# A minibinder on the helical face of an ArsR/SmtB regulator

The surface this binder covers is a largely nonpolar patch, formed by the target's N-terminal helix and a helix near its C-terminus, with charged residues along the rim. The target is an ArsR/SmtB family metalloregulator, a transcription factor from an Actinomycetes bacterium. All structures and binding changes here come from computational predictions, not measurements.

Target sequence: MVAESSTVHRLAVMLKALAEETRLQMVLLLAEWGELCVCDLEHALDITQSKASRHLRYLLNSGIVNDSRRGVWMHYRLAEDLDPCVAQIIACLRGAVPVEELAKARERLSAWLATEGKDVPGCRSCGADEEG

Starting binder: SNKFFKIFKKGDAKVQIFLIAFIFHLKTGSEKIFEKLIEAGANNESESEKLKSAIEILKEVAENTDDESQKEIAEELIEIVEELLKEVEKKSS

Co-folded model of the target and the binder:
Amino acid sequence: MVAESSTVHRLAVMLKALAEETRLQMVLLLAEWGELCVCDLEHALDITQSKASRHLRYLLNSGIVNDSRRGVWMHYRLAEDLDPCVAQIIACLRGAVPVEELAKARERLSAWLATEGKDVPGCRSCGADEEG
Amino acid sequence: SNKFFKIFKKGDAKVQIFLIAFIFHLKTGSEKIFEKLIEAGANNESESEKLKSAIEILKEVAENTDDESQKEIAEELIEIVEELLKEVEKKSS
């Protein structure tokens, strides 16, 4: 029907999906690291797999992230076709999120990725560097 | 100064108001006010008219809400948007 009202609705859906603390942190980590699996986000945010999967599904359904299969694990990344306004908003938010909370998540993720691949098969953001 | 204010200065009024809508929704969960702010940012008005519309929406919230947390957030955001409006009007003078 009317493309303009559909476009505003889609934008609202995407921004609502970002407007939750856990999902915001997920999106910011994906923006920084590029591609992560559910295990990476579980460890970074210190949350359950169930909670991580629920939030990732929400982000997937909103169009903010895309998934791809790597073996038995799903990997996630920001959608490459994001509305330019949404992409700019994500970029702005990377500087606005309270440093302490995101800093802890970054620290946990960095530590996890440094040891990942030895203990959790197929749950790696970069598999190429891990020979095992 | 406010970390959010520096971030707001990087975008045009559309992006600025979308960030305002995002922050308001994040802190309050209000879908009705969120949609009003998105519409204000998405219209075809001038930069200053968009910012004025966002201020009016936020003032209505601050004046009419029973939720002290919503009122405080709206008032904080009004201050940010008023500063942004001053920047836009300064450049057009």

The 93-residue binder lays its helix 2 across the patch, with helices 1 and 3 alongside. Every edit is in the binder, and each mutant is compared with the parent sequence, meaning the best design so far.

## Binder helices 2 and 3

Q: What happens with F34Y and I38L, both in helix 3?

A: Computed binding goes down, and the mutant cannot be placed reliably. In the parent sequence, F34 rests against target A12, L15 and K16, while I38 grazes target V8 and L15. An added hydroxyl or a differently branched side chain may fit poorly here, but the two effects cannot be separated.

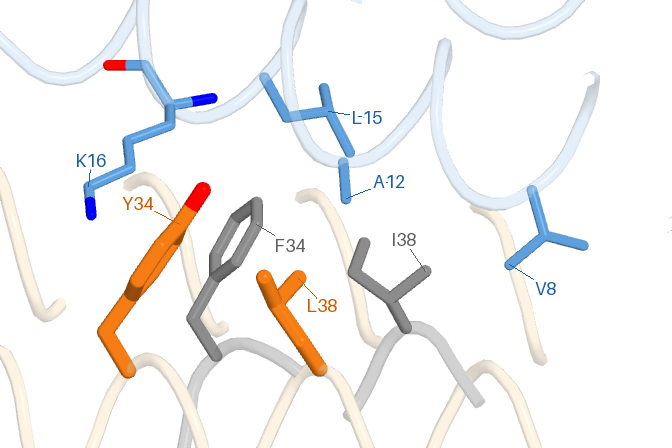
F34Y and I38L near target V8, A12, L15 and K16, with old side chains gray, new ones orange and target residues blue. Only one of the repeated predictions is pictured each time, with dashes for its possible hydrogen bonds; the discussion ignores those that don't recur across predictions.

Q: How do F18S and F22Y in helix 2 fare alongside F34H?

A: Predicted affinity decreases, again without a dependable pose. Binder F18 originally covers target L11, L15, C85 and I89, and F22 covers target L18, A19, L24 and L93. All three replacements are more polar than phenylalanine, which probably suits this oily surface badly.

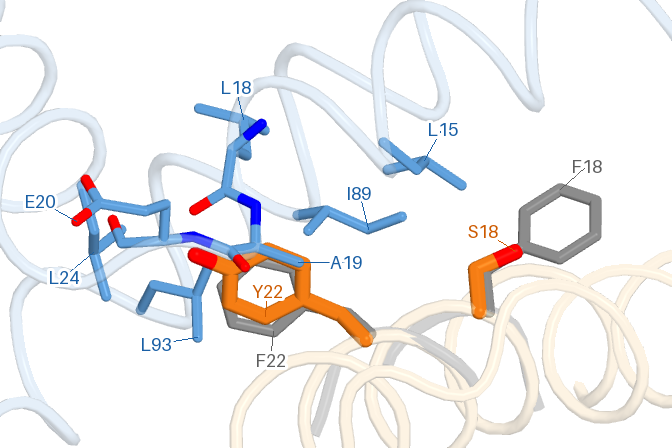
F22Y and F18S, laid onto the earlier design's pose, near target L15, L18, A19, L24 and I89.

Q: What about L26I in helix 2 with E35A in helix 3?

A: Predicted binding is essentially unchanged, so the parent sequence stays. Isoleucine keeps leucine's contact with target A19 but not E20, and alanine gives up the salt bridge to target K16. Neither lost contact appears essential.

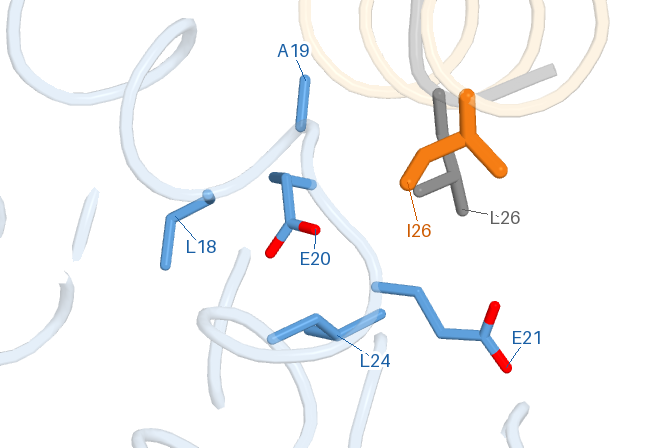
L26I beside target A19, E20 and E21.

## Binder position 18 and its surroundings

Q: What does F18L do alone?

A: Predicted affinity increases greatly, and this mutant becomes the parent sequence. Leucine retains target L15, C85 and I89 while releasing L11, and binder I38 now settles against target V8 and L11. Binder F4 shifts from target A96 to V97. A smaller side chain that is still hydrophobic may let the helices seat better.

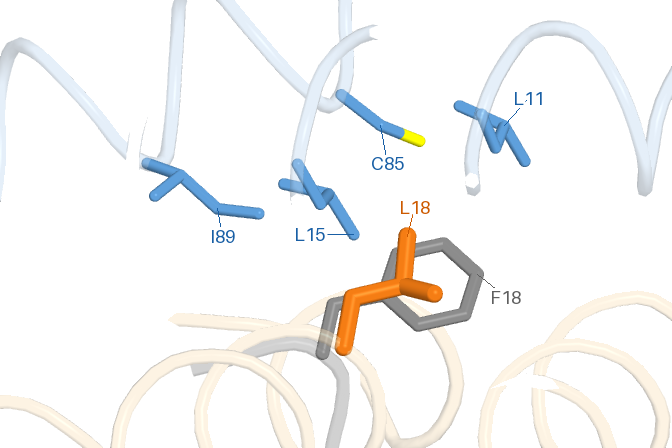
F18L among target L11, L15, C85 and I89.

Q: And L18S together with I38Y in helix 3?

A: Computed binding goes down sharply, and no trustworthy pose emerges. Serine is too short and polar to replace leucine's packing against target L15, C85 and I89. Tyrosine may also crowd the space isoleucine fills beside target V8, L11, A12 and L15. Either could be responsible.

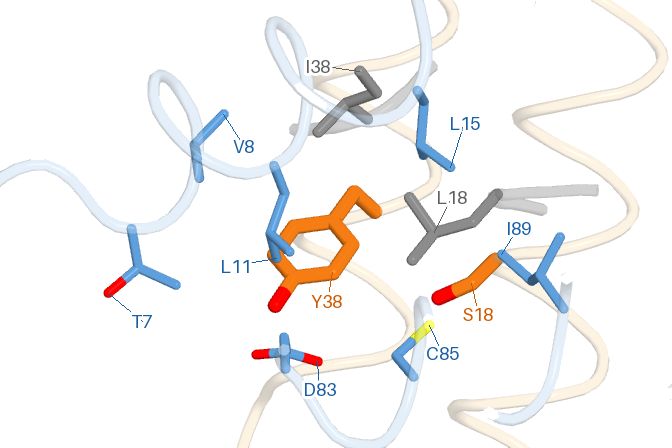
I38Y and L18S near target V8, L11, L15, C85 and I89.

Q: How does G11F, in the loop before helix 2, affect the design?

A: It is computed to be strongly unfavorable. Glycine only brushes target Q88, whereas phenylalanine lies against Q88 and C92. Binder L19 gains target C92, and F4 loses target V97. These contacts do not explain so large a drop.

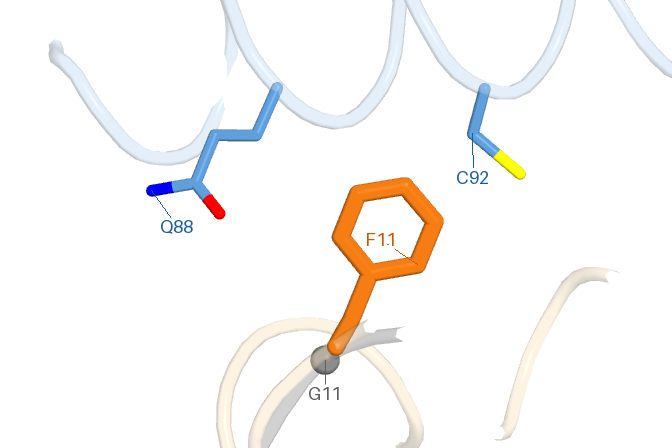
G11F next to target Q88 and C92.

## The rim and binder helix 3

Q: What follows from F22Y plus the loop edits E31Q and E45M?

A: Predicted binding is reduced. Tyrosine hydrogen-bonds to the backbone of target L18 but loses L24. At binder position 31, the salt bridge to target K16 becomes a hydrogen bond, and position 45 loses a faint contact with target M1. Weaker charge pairing or a poorly accommodated hydroxyl could contribute.

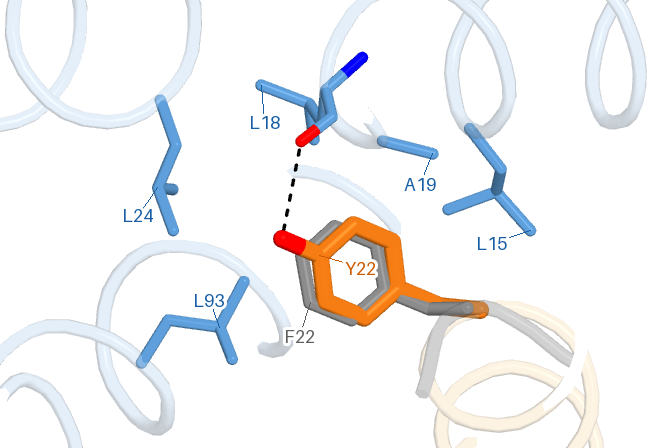
F22Y near target L18, A19, L24 and L93.

Q: What if H25E in helix 2 accompanies E35V?

A: The pair is computed to be favorable and enters the parent sequence. Glutamate keeps histidine's contact with target A19 and adds a salt bridge to target K16. Valine drops E35's light contacts with target V8, A12 and K16. Elsewhere, binder L18 reaches target L11, and N44 hydrogen-bonds to target E4. The new charge pair plausibly helps, although neither edit is tested alone.

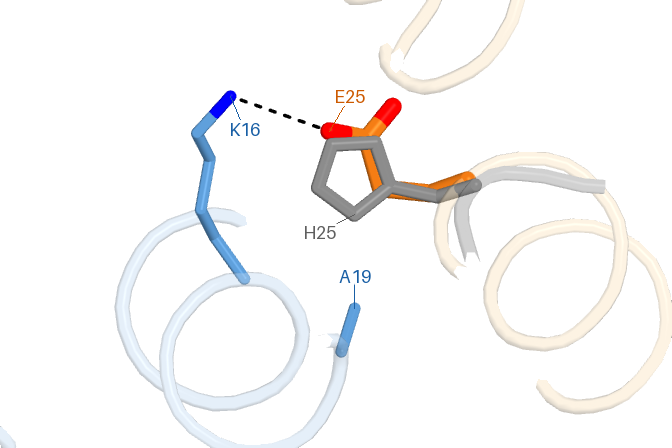
H25E beside target K16 and A19.

Q: What do E39D and N43D do in helix 3?

A: Predicted affinity decreases steeply. The shorter D39 hardly reaches target V8, which glutamate leaned on, and position 43 has no stable contact before or after. Binder L18 and I38 both lose target L11, and I38 loses target A12. Aspartate's low helix propensity, or repulsion from target E4, may unsettle this helix.

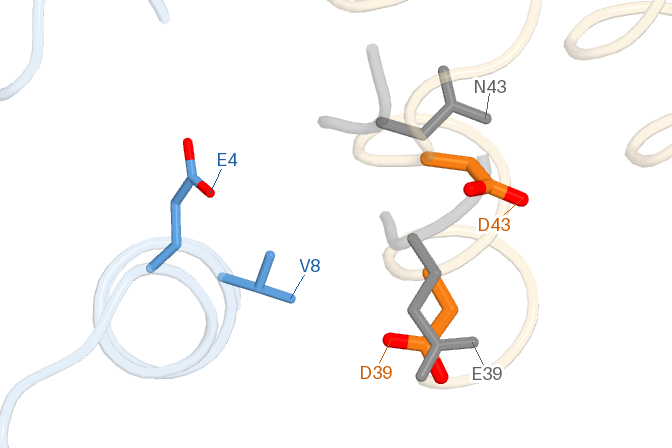
E39D and N43D near target E4 and V8.

Q: How does G11F behave when paired with A42V in helix 3?

A: Computed binding goes up, and both edits are carried forward. Binder F11 rests on target C92, while V42, like alanine, only skims target V8 and L11. Binder V15 loses target Q88, and N44 loses its hydrogen bond. The contacts leave the gain unexplained. G11F's effect may depend on context, since H25E and E35V are now present as well as A42V.

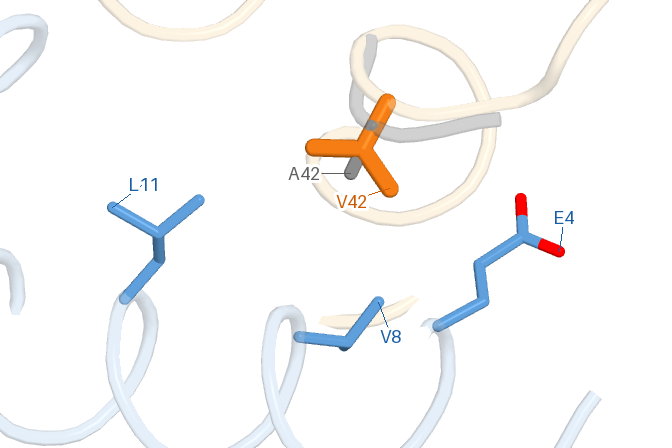
A42V near target E4, V8 and L11.

## The middle of the interface

Q: What comes of F22N and F34V?

A: Predicted binding is about the same, and the edits are set aside. Asparagine trades the ring's broad packing for a hydrogen bond to the backbone of target L15, while valine makes no steady contact. New contacts, including binder V15 with target Q88 and binder L18 with target I89, may compensate. Neither ring seems indispensable.

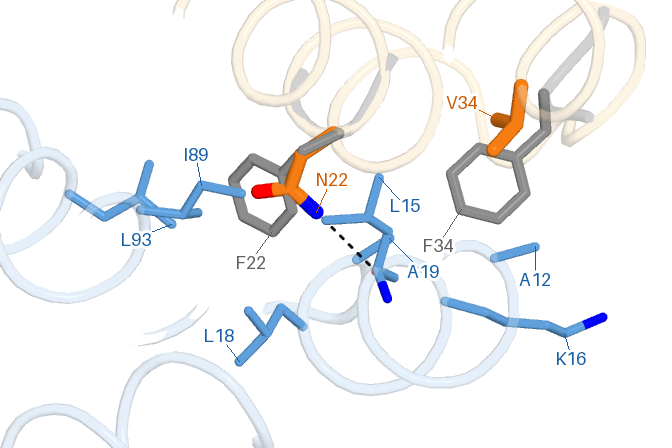
F22N and F34V near target A12, L15, K16, L18 and A19.

Q: And F22L and F34M, with K14L in helix 2?

A: Predicted binding is improved, giving a new parent sequence. Binder L14 touches target C85, as lysine did. L22 keeps target L18 and A19 but releases L24 and L93, and M34 keeps target L15 and K16 but releases A12. Binder F8, V15 and L18 gain target C92, Q88 and I89, respectively. Slimmer nonpolar side chains may allow a closer fit, though credit belongs to the group.

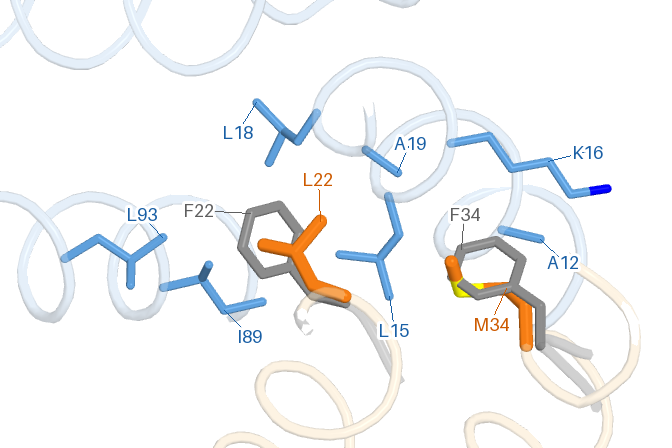
F22L and F34M near target L15, K16, L18 and A19.

Q: What is the effect of K3R in helix 1 with L26M?

A: Computed binding holds roughly steady, so neither is kept. Arginine brushes target G95, A96 and V97, where lysine had no lasting contact. Methionine keeps target A19 and exchanges E20 for L24. Position 26 appears to accept several nonpolar shapes.

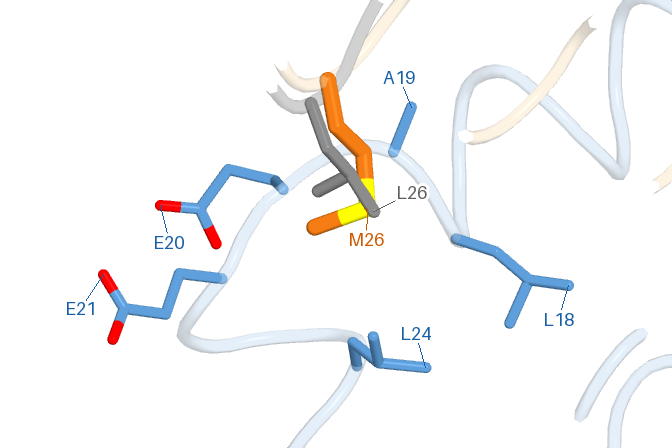
L26M near target A19, E20 and L24.

Q: How do the neighboring edits L18K and L19M fare?

A: Predicted binding is greatly reduced. Lysine still meets target L11, L15, C85 and I89, and methionine still meets target I89, C92 and L93, although binder L14 loses target C85. Burying a charge among nonpolar residues is the likeliest cost, but L19M may contribute. The same contact partners need not mean equally suitable chemistry.

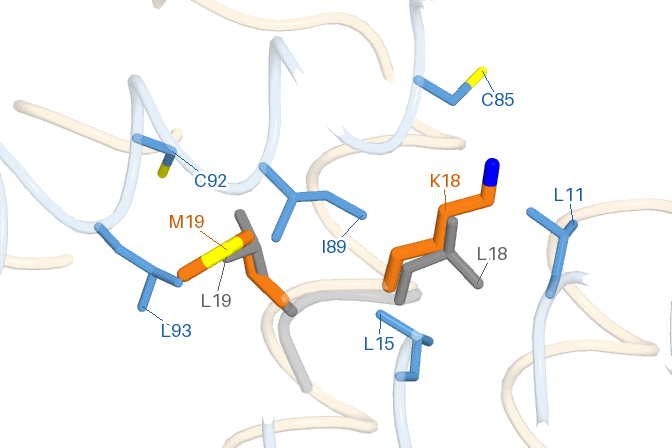
L18K and L19M against target L11, L15, C85, I89, C92 and L93.

## Binder helix 1 and the flanks

Q: What does F4L do in helix 1?

A: Predicted binding is effectively unchanged, and the parent sequence stands. Phenylalanine has no steady contact in this parent, and leucine only grazes target A96, so the position probably contributes little.

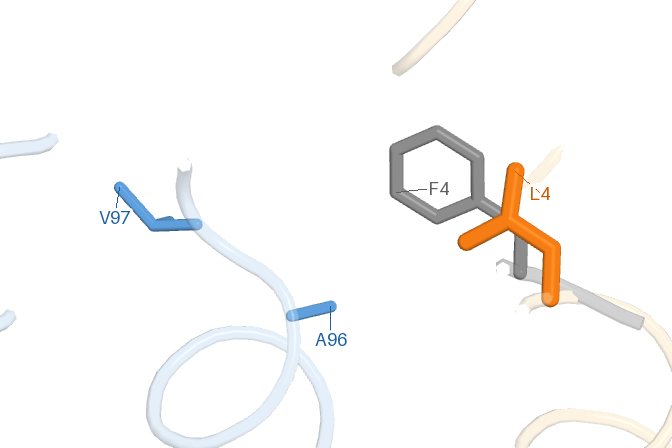
F4L near target A96 and V97.

Q: What about L19Y with E39R?

A: Predicted affinity stays about level, and the pair is not adopted. Tyrosine keeps target L93 but loses I89 and C92, possibly offset by binder E25 pairing with target K16 and M34 reaching target A12. Arginine lies against target V8 as glutamate did, suggesting that length matters more than charge at position 39.

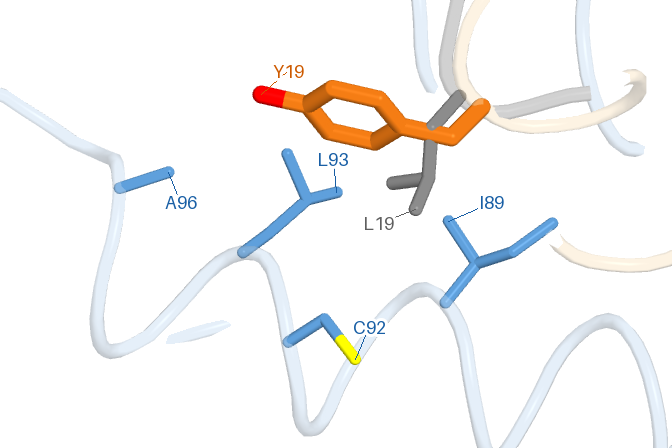
L19Y near target I89, C92, L93 and A96.

Q: What happens with K32E in a loop, N43S in helix 3 and E83A in helix 5?

A: Computed binding shows no clear change, so the parent sequence remains. Binder positions 32 and 83 have no stable target contact either way, and serine loses only asparagine's slight touch on target E4. These positions seem peripheral.

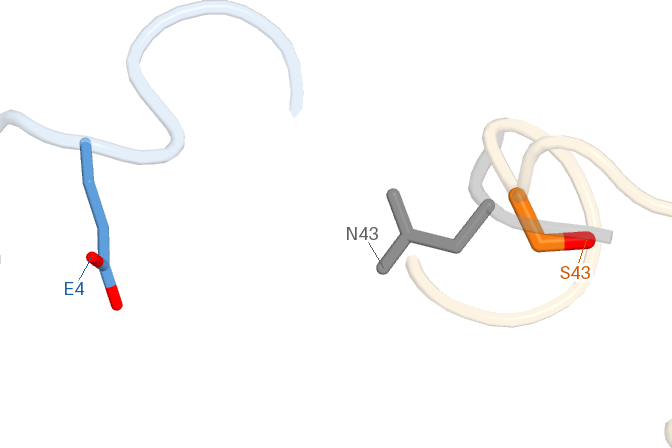
N43S near target E4.

## What this target wants from a binder

The best design carries G11F, K14L, F18L, F22L, H25E, F34M, E35V and A42V. Its predicted binding is greatly improved over the start, and its modelled interface is confident.

Final binder: SNKFFKIFKKFDALVQILLIALIFELKTGSEKIMVKLIEAGVNNESESEKLKSAIEILKEVAENTDDESQKEIAEELIEIVEELLKEVEKKSS

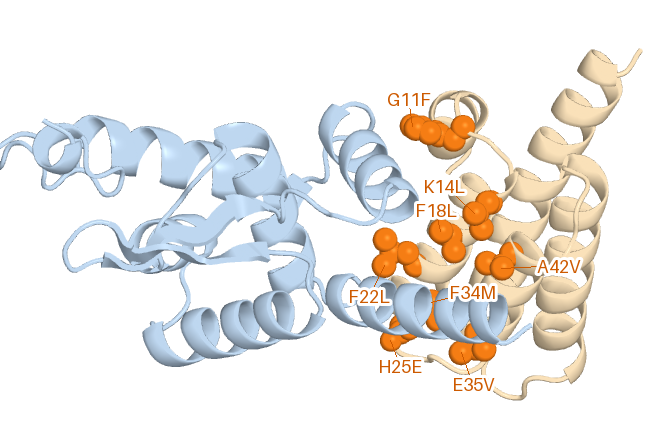
The whole final complex, with the target pale blue, the binder pale orange and side chains that differ from the start as orange spheres.

The predictions favor a nonpolar center built from medium-sized side chains. The clearest preference is leucine at binder position 18, against target L11, L15, C85 and I89. Around it, binder L19 covers target I89, C92 and L93, and I38 covers target V8, L11, A12 and L15. Leucines at binder positions 14 and 22 and methionine at 34 are favored as a set.

At the edges, the predictions favor an acidic partner for target K16, supplied by binder E31 and in some models E25, and a long side chain at binder position 39 beside target V8. Binder F11 near target C92 is favored only in combination with other edits.

The predictions argue against serine or lysine at binder position 18, tyrosine at 22, tyrosine or histidine at 34, leucine or tyrosine at 38, and aspartates at 39 and 43. Each of these appears only alongside other edits, so they are cautions rather than isolated effects.